Editing a nanobody against a cytochrome c domain-containing protein

The target is a cytochrome c domain-containing protein from Bacteroidota, possibly a single domain of it. Its sequence is: MKIRISIVILGFIMMSSCDYHVIQQEVLPPIEQDVSFSTDVVPIFSAQECTNCHDGTNPATSLNLLPEAAYNSIIGSGYADTTDAAGSVIYYYPLPTGTHFKRYTSQQAQFVFTWIEQGALDN

The binder is a nanobody that starts as: QVQLVESGGGLVQSGDSLRLSCTASGRTSNLLVMGWYRQAPGKRRELVADIFSNGLLVYADSVKGRFTISRDNTKDTVYLQMNSLKPEDTAVYYCNAADRYTGQQYWGKGTQVTVSS

Backbone model:
Amino acid sequence: MKIRISIVILGFIMMSSCDYHVIQQEVLPPIEQDVSFSTDVVPIFSAQECTNCHDGTNPATSLNLLPEAAYNSIIGSGYADTTDAAGSVIYYYPLPTGTHFKRYTSQQAQFVFTWIEQGALDN
Amino acid sequence: QVQLVESGGGLVQSGDSLRLSCTASGRTSNLLVMGWYRQAPGKRRELVADIFSNGLLVYADSVKGRFTISRDNTKDTVYLQMNSLKPEDTAVYYCNAADRYTGQQYWGKGTQVTVSS
């Protein structure tokens, strides 16, 4: 009886170290209102310092995210796909879980996603 | 829940071609995108090419016209055809994939590509 109790305790301790850390995307409530590109989306690009490199002068990228250029640059590059917002370049790469070194917050990502789902309008 | 295994790296001369492959196993049905990143010594890991589940292709500007990403009929294996290689292409090349719903990123262990002048 005593030996069997010790085996149970040992088994519990050995199982506690098997977890690994996974970065997962947060789940937020849906945005129910219309999302404005000019007032809801464009400010994200300066707030997350995307415009430090995406300013029309960097030869490493053709994407220009300054307010006066951003809409035409995103649409002209095909970076907003209204048939698949999750696969849109402007959304996917800067996700909190994404691979770009400048990233959206989860709420900012949701605004970008919802703007694309609503038709990626120049509104 | 997804494992990625790369192959095809090596040492080549400037102007040569190489073909990398990456096979995904595990729970692959939810993958949004598979592709390739590279990291040279002292540099940040950078996108090389991605292929999205809907067929969209994305390339870094530095490789457009020289590199081609494709995948097999099962969509579990992706290829990177690297033509007209330059010394600047020398890096460890990592296969990458992402889950559509969770955003979970998966990475291979990488394969070395070295281009001598």

The site combines helical target residues, including G87, Y92 and Y93, with loop residues such as D84, T97 and T99. From here on, residues belong to the binder unless marked as the target's, and numbering is sequential along each chain rather than by an antibody scheme. All structures and outcomes here are computed, not measured.

Trial 1 makes G103T in the CDR3 loop, where glycine only grazes target Q25 and T97. Predicted binding rises, and this design becomes the current lead. Threonine rests against target L95 and hydrogen-bonds to target T97, although Q105 loses its bond to that residue's backbone. A small polar side chain probably helps by reaching a surface that glycine cannot.

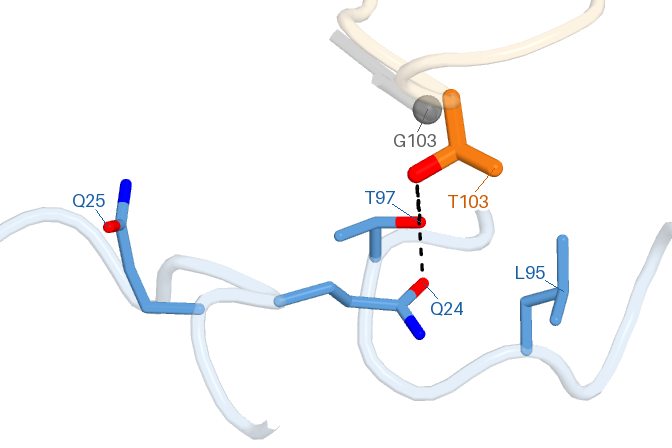
G103T, with the old side chain gray, the new one orange, and target Q24, Q25, L95 and T97 blue. Each close-up shows one of several predicted models, with close polar atoms joined by dashes; the text goes by what most predictions agree on, which may be fewer bonds.

Trial 2 makes L56I/V58I/A98R. In CDR2, L56 brushes target G87 and V89, and V58 lies against target Y93; in CDR3, A98 touches target Y92. Relative to the current lead, this is predicted to bind better, and all three edits carry forward.

I56 now packs against target Y79 and V89, I58 stays on target Y93, and R98 keeps target Y92 while hydrogen-bonding to target T99. Elsewhere, F52 gains target V89, and D61 and K64 reach target A60, while L32, R44 and L47 lose target A86, F101 and Y93, respectively. Fuller hydrophobic packing may explain the gain, but no single edit can be credited.

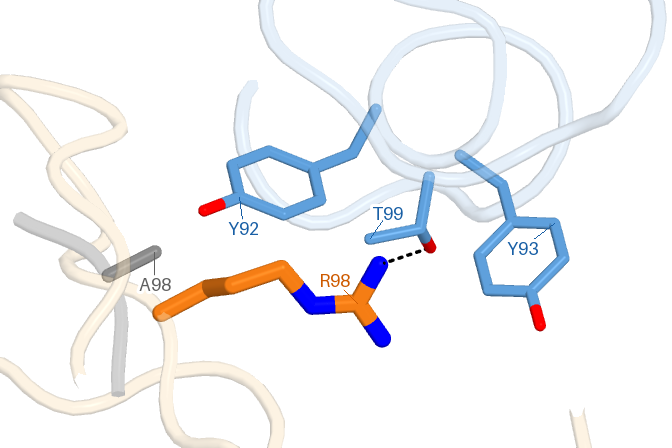
A98R beside target Y92, Y93 and T99.

Trial 3 makes T28V/L57T/Q104L, at positions with no lasting target contact. This makes for an essentially unchanged binder in the prediction, so the current lead stays. The new residues also sit clear of the target, and R98 loses its hydrogen bond to target T99 at little apparent cost.

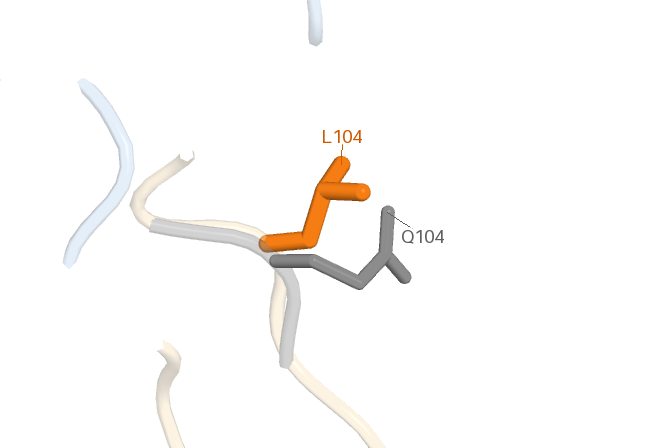
Q104L, with no target residue near enough to draw.

Trial 4 makes R98Y, replacing the arginine that contacts target Y92 and T99. Compared with the current lead, it produces far looser predicted binding and is dropped. The variant cannot be placed reliably on the target. A broad, rigid ring may not fit where small alanine and flexible arginine both do.

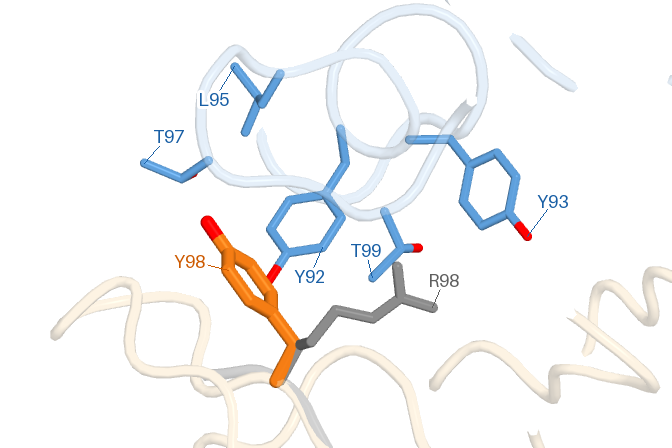
R98Y, overlaid on the earlier pose, near target Y92, Y93 and T99.

Trial 5 makes S29D at a CDR1 serine that has no steady partner on the target. Predicted binding stays about level, and the edit is not kept. Aspartate finds no partner either, so its charge probably faces solvent.

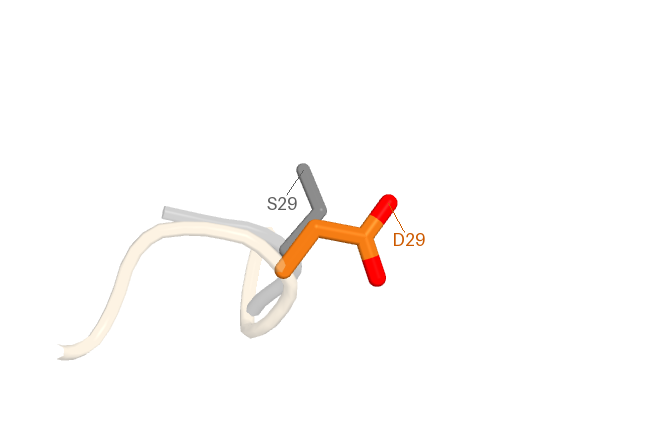
S29D, with no target residue within drawing range.

Trial 6 makes N54S/L57T/Q104L, replacing residues that do not consistently touch the target. The result is expected to bind better and becomes the current lead. S54 and T57 remain unengaged, and L104 only skims target V22, so the contacts do not explain the gain. Trial 3 shares two of these edits but also carries T28V, so the comparison does not isolate N54S.

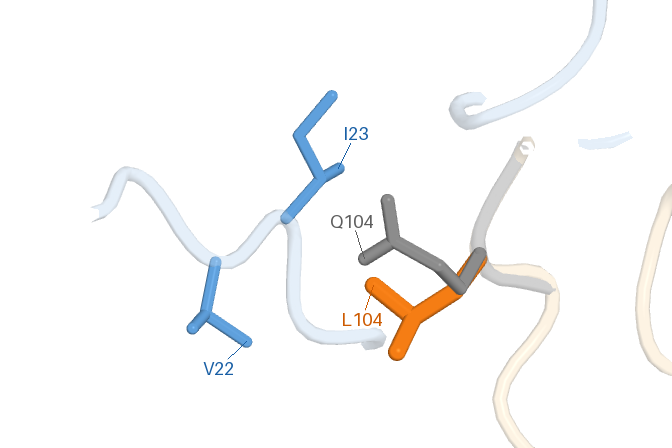
Q104L beside target V22 and I23.

Trial 7 makes I56T, where isoleucine packs against target Y79 and V89. This makes for a much worse predicted binder and is discarded. Threonine loses target Y79 and scarcely reaches target V89. It branches like isoleucine but is shorter and polar, which suggests that this patch needs a larger hydrophobic group.

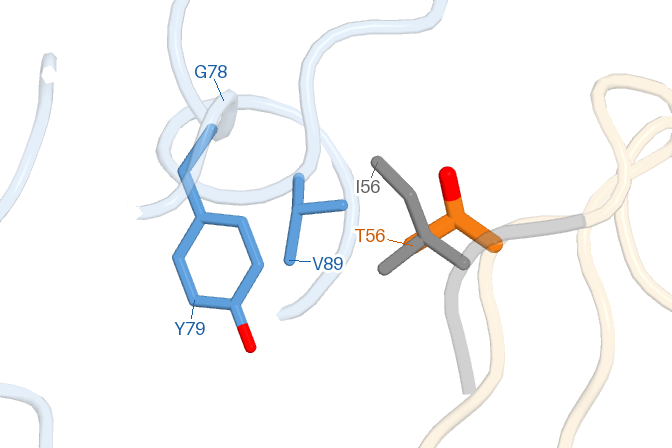
I56T beside target G78, Y79 and V89.

Trial 8 makes F52T in CDR2, where the phenyl ring lies against target V89, Y92 and Y93. It produces far looser modelled binding, so the current lead stands. No dependable pose emerges. Threonine is probably unable to cover the nonpolar surface that the ring spans.

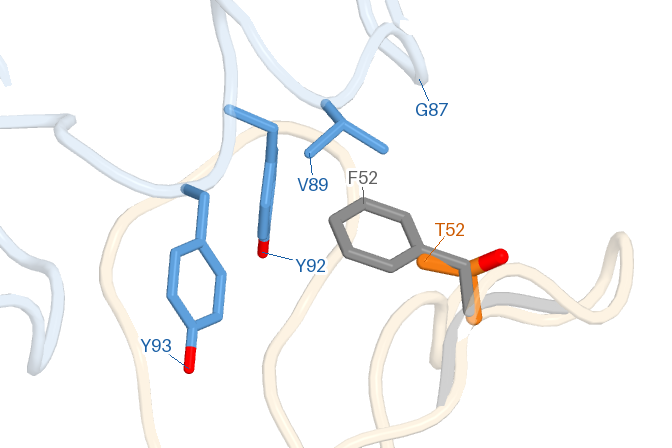
F52T, overlaid on the earlier pose, near target V89, Y92 and Y93.

Trial 9 makes D50T/R98D/T103N. In the current lead, D50 of CDR2 touches and hydrogen-bonds to target Y93, R98 leans on target Y92, and T103 hydrogen-bonds to target T97. Predicted binding drops sharply, and the edits are rejected. The binder's placement is uncertain. Charge reversal at position 98 or disturbed hydrogen bonds could each contribute.

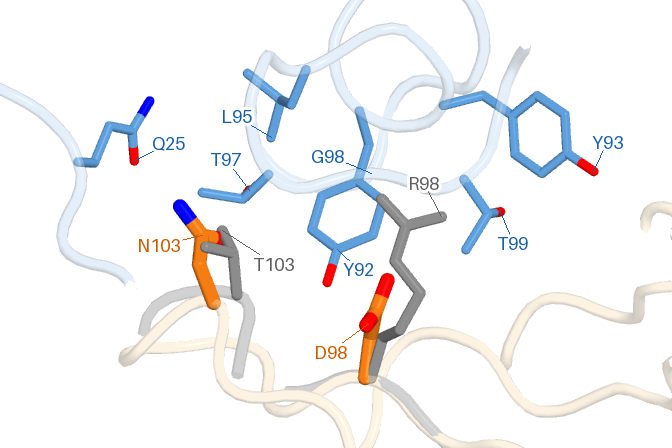
R98D and T103N, overlaid on the earlier pose, near target Y92, T97 and T99.

Trial 10 makes F52M/I58L/R98N. F52 spans target V89, Y92 and Y93, with I58 also on target Y93 and R98 on target Y92. Relative to the current lead, this is predicted to bind far worse and is set aside. There is no trustworthy complex to inspect, but reshaping three side chains around the tyrosines plausibly spoils the fit.

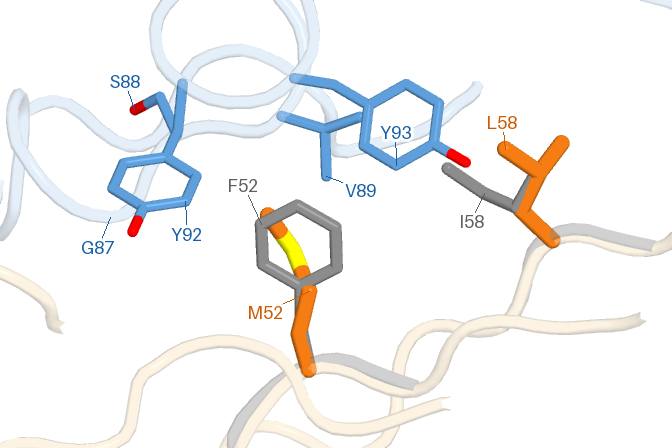
F52M and I58L, overlaid on the earlier pose, near target V89, Y92 and Y93.

Trial 11 makes D50E/F52G/Y101N. D50 bonds to target Y93, F52 covers both target tyrosines, and Y101 has no regular contact. The combination is expected to make a much worse binder and is not kept. Its pose is unresolved. Glycine removes the ring entirely, while glutamate keeps the charge but may overshoot the hydrogen bond.

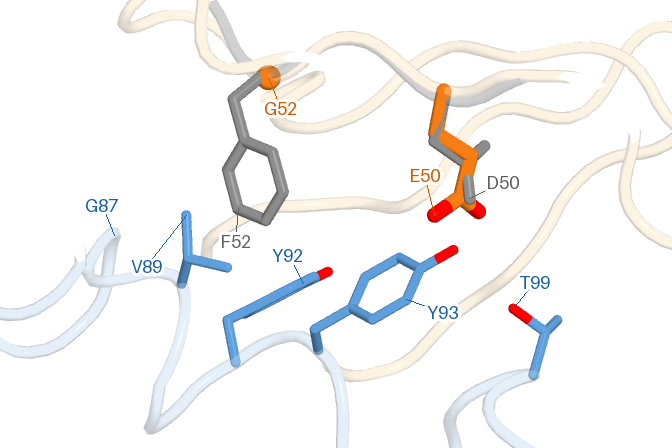
F52G and D50E, overlaid on the earlier pose, near target V89, Y92 and Y93.

Trial 12 makes F52P, changing only the ring that meets target V89, Y92 and Y93. It produces much weaker computed binding, and F52 stays. No convincing arrangement appears. As with threonine, lost ring packing is the likely cause, and proline may also strain the backbone.

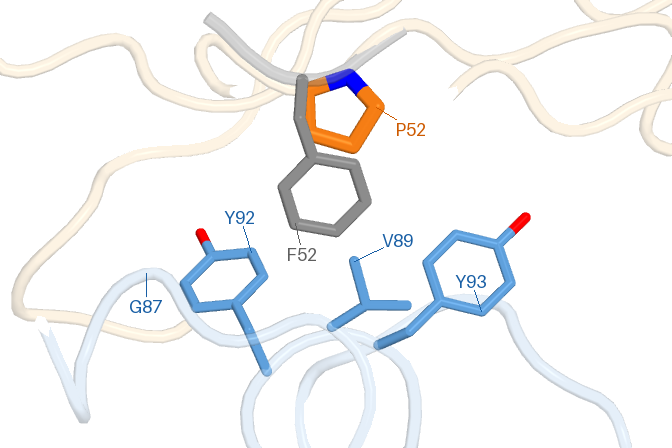
F52P, overlaid on the earlier pose, near target V89, Y92 and Y93.

Trial 13 makes S54R/R98A/T103H. S54 has no stable contact, R98 rests on target Y92, and T103 bonds to target T97. Predicted binding falls steeply, leaving the current lead in place. R54 forms a salt bridge with target D81, A98 still touches target Y92, and H103 lies against target Y92 and L95. However, position 103 loses its hydrogen bond and D50 its packing against target Y93. The new contacts apparently do not repay what is given up.

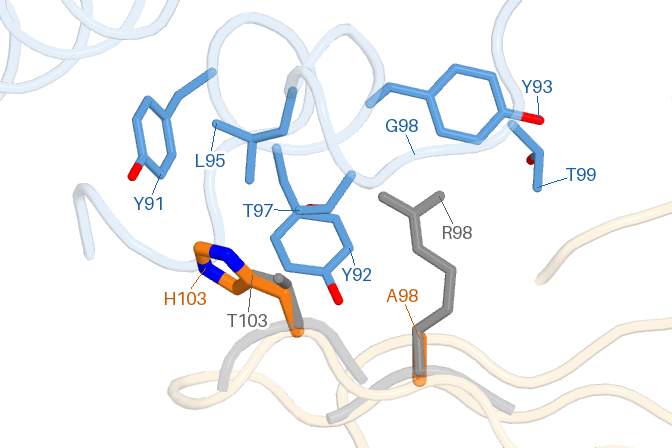
T103H and R98A beside target Y92, L95, T97 and T99.

Trial 14 makes D50Y/R98N/R100S. D50 and R98 engage target Y93 and Y92, respectively, and R100 in CDR3 forms a salt bridge with target D84. This is expected to bind far worse than the current lead and is dropped. The new contacts cannot be read with confidence. Serine cannot supply the salt bridge's charge, and tyrosine may crowd position 50.

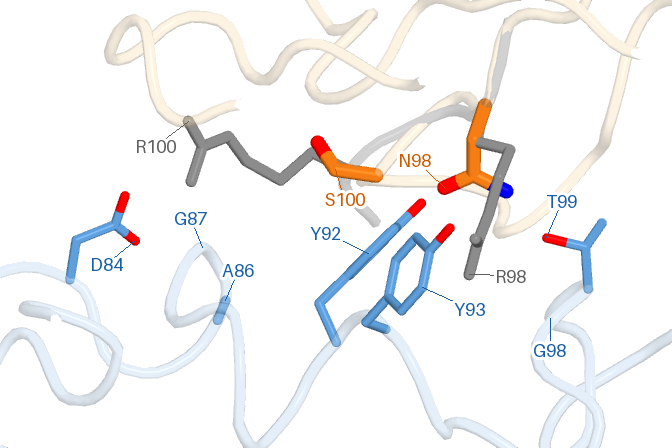
R98N and R100S, overlaid on the earlier pose, near target D84, Y92 and Y93.

Trial 15 makes F52M/I58L/R100L. F52 and I58 share target Y93, while R100 pairs with target D84. This makes for a far poorer predicted binder, and none of it is retained. The model offers no reliable pose. The lost charge may matter, but trial 10 also contains F52M/I58L, so altered packing could be enough.

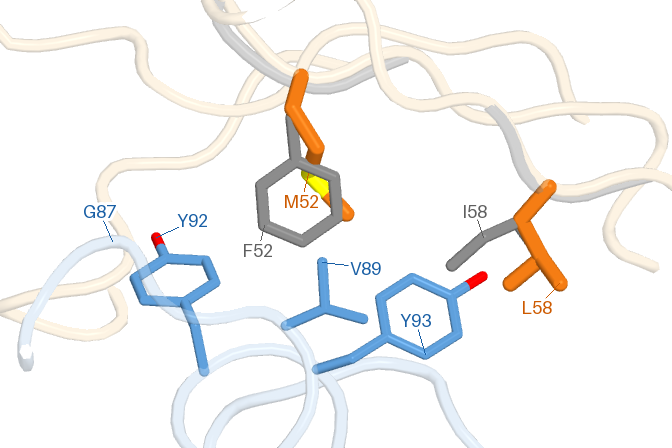
F52M and I58L, overlaid on the earlier pose, near target G87, V89, Y92 and Y93.

Trial 16 makes F52R/I58L/D99S. F52 and I58 sit against the target's helical patch, and D99 has a backbone hydrogen bond with target Y92. The edits produce far looser predicted binding and are discarded. The complex is poorly defined. A backbone bond can survive a side-chain change, so placing a charge at position 52 is a likelier culprit, though it is not tested alone.

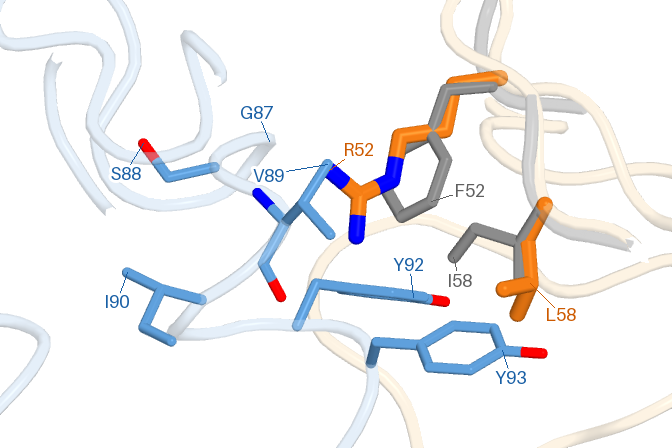
F52R and I58L, overlaid on the earlier pose, near target V89, Y92 and Y93.

Trial 17 makes D50V, at the aspartate that hydrogen-bonds to target Y93. Modelled binding drops heavily, so D50 stays. No credible pose is found. Valine's side chain cannot accept a hydrogen bond, which probably leaves the tyrosine without its polar partner.

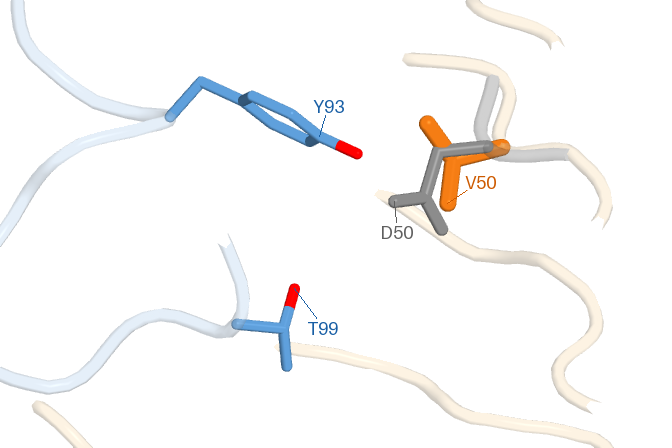
D50V, overlaid on the earlier pose, near target Y93 and T99.

Trial 18 makes D50L, replacing the same partner of target Y93 with a similarly shaped hydrocarbon. It is predicted to bind far worse than the current lead and is rejected. Placement is again uncertain. Together with valine, this suggests that nonpolar packing cannot replace aspartate's chemistry.

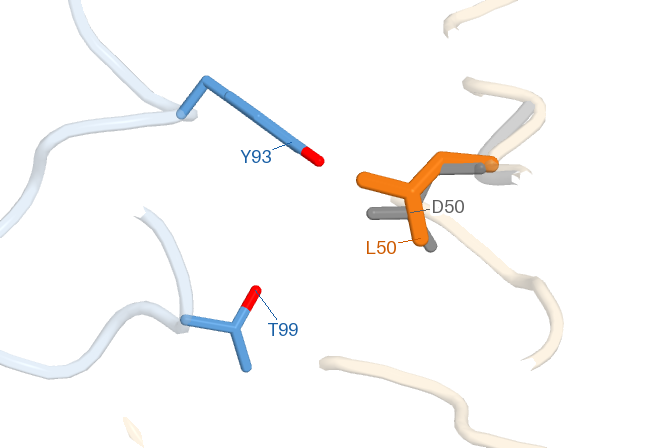
D50L, overlaid on the earlier pose, near target Y93 and T99.

Trial 19 makes D99G/R100D/L104G. D99 has its backbone bond with target Y92, R100 pairs with target D84, and L104 grazes target V22. This makes for a much worse binder in the prediction and is not adopted. No clear binding geometry results. D100 may repel target D84, and two glycines may loosen CDR3.

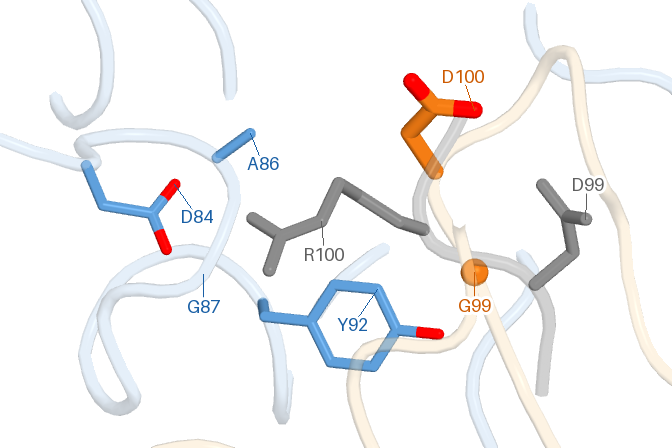
R100D and D99G with target D84, A86, G87 and Y92.

The best design overall comes from trial 6 and carries N54S/L56I/L57T/V58I/A98R/G103T/Q104L. It is predicted to bind far better than the start, with a confidently modelled interface. Its sequence is: QVQLVESGGGLVQSGDSLRLSCTASGRTSNLLVMGWYRQAPGKRRELVADIFSSGITIYADSVKGRFTISRDNTKDTVYLQMNSLKPEDTAVYYCNARDRYTTLQYWGKGTQVTVSS

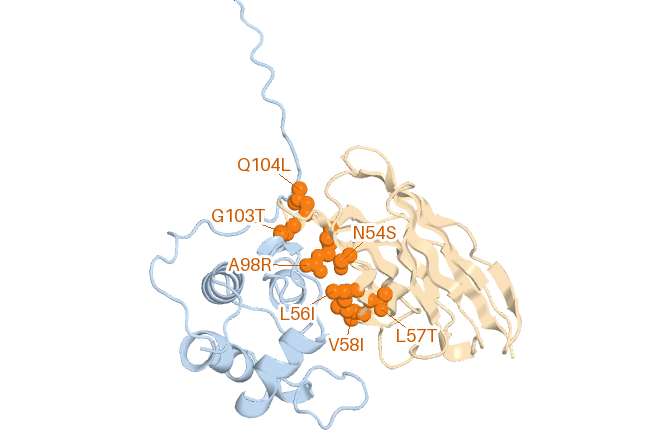
The final complex, with the target pale blue, the binder pale orange and side chains changed from the start as orange spheres.

The predictions favor a binder that covers target Y79, V89, Y92 and Y93 with an aromatic ring at position 52 and isoleucines at 56 and 58. Around that patch, they favor aspartate at 50 to bond with target Y93, a long, flexible arginine at 98 against target Y92, and a small polar threonine at 103 for target T97. A positive charge at 100 opposite target D84 also seems useful, although it, like I58, is tested only in combinations. The changes to avoid are removing the ring at 52, making 56 small and polar, making 50 hydrophobic, and putting a bulky ring at 98.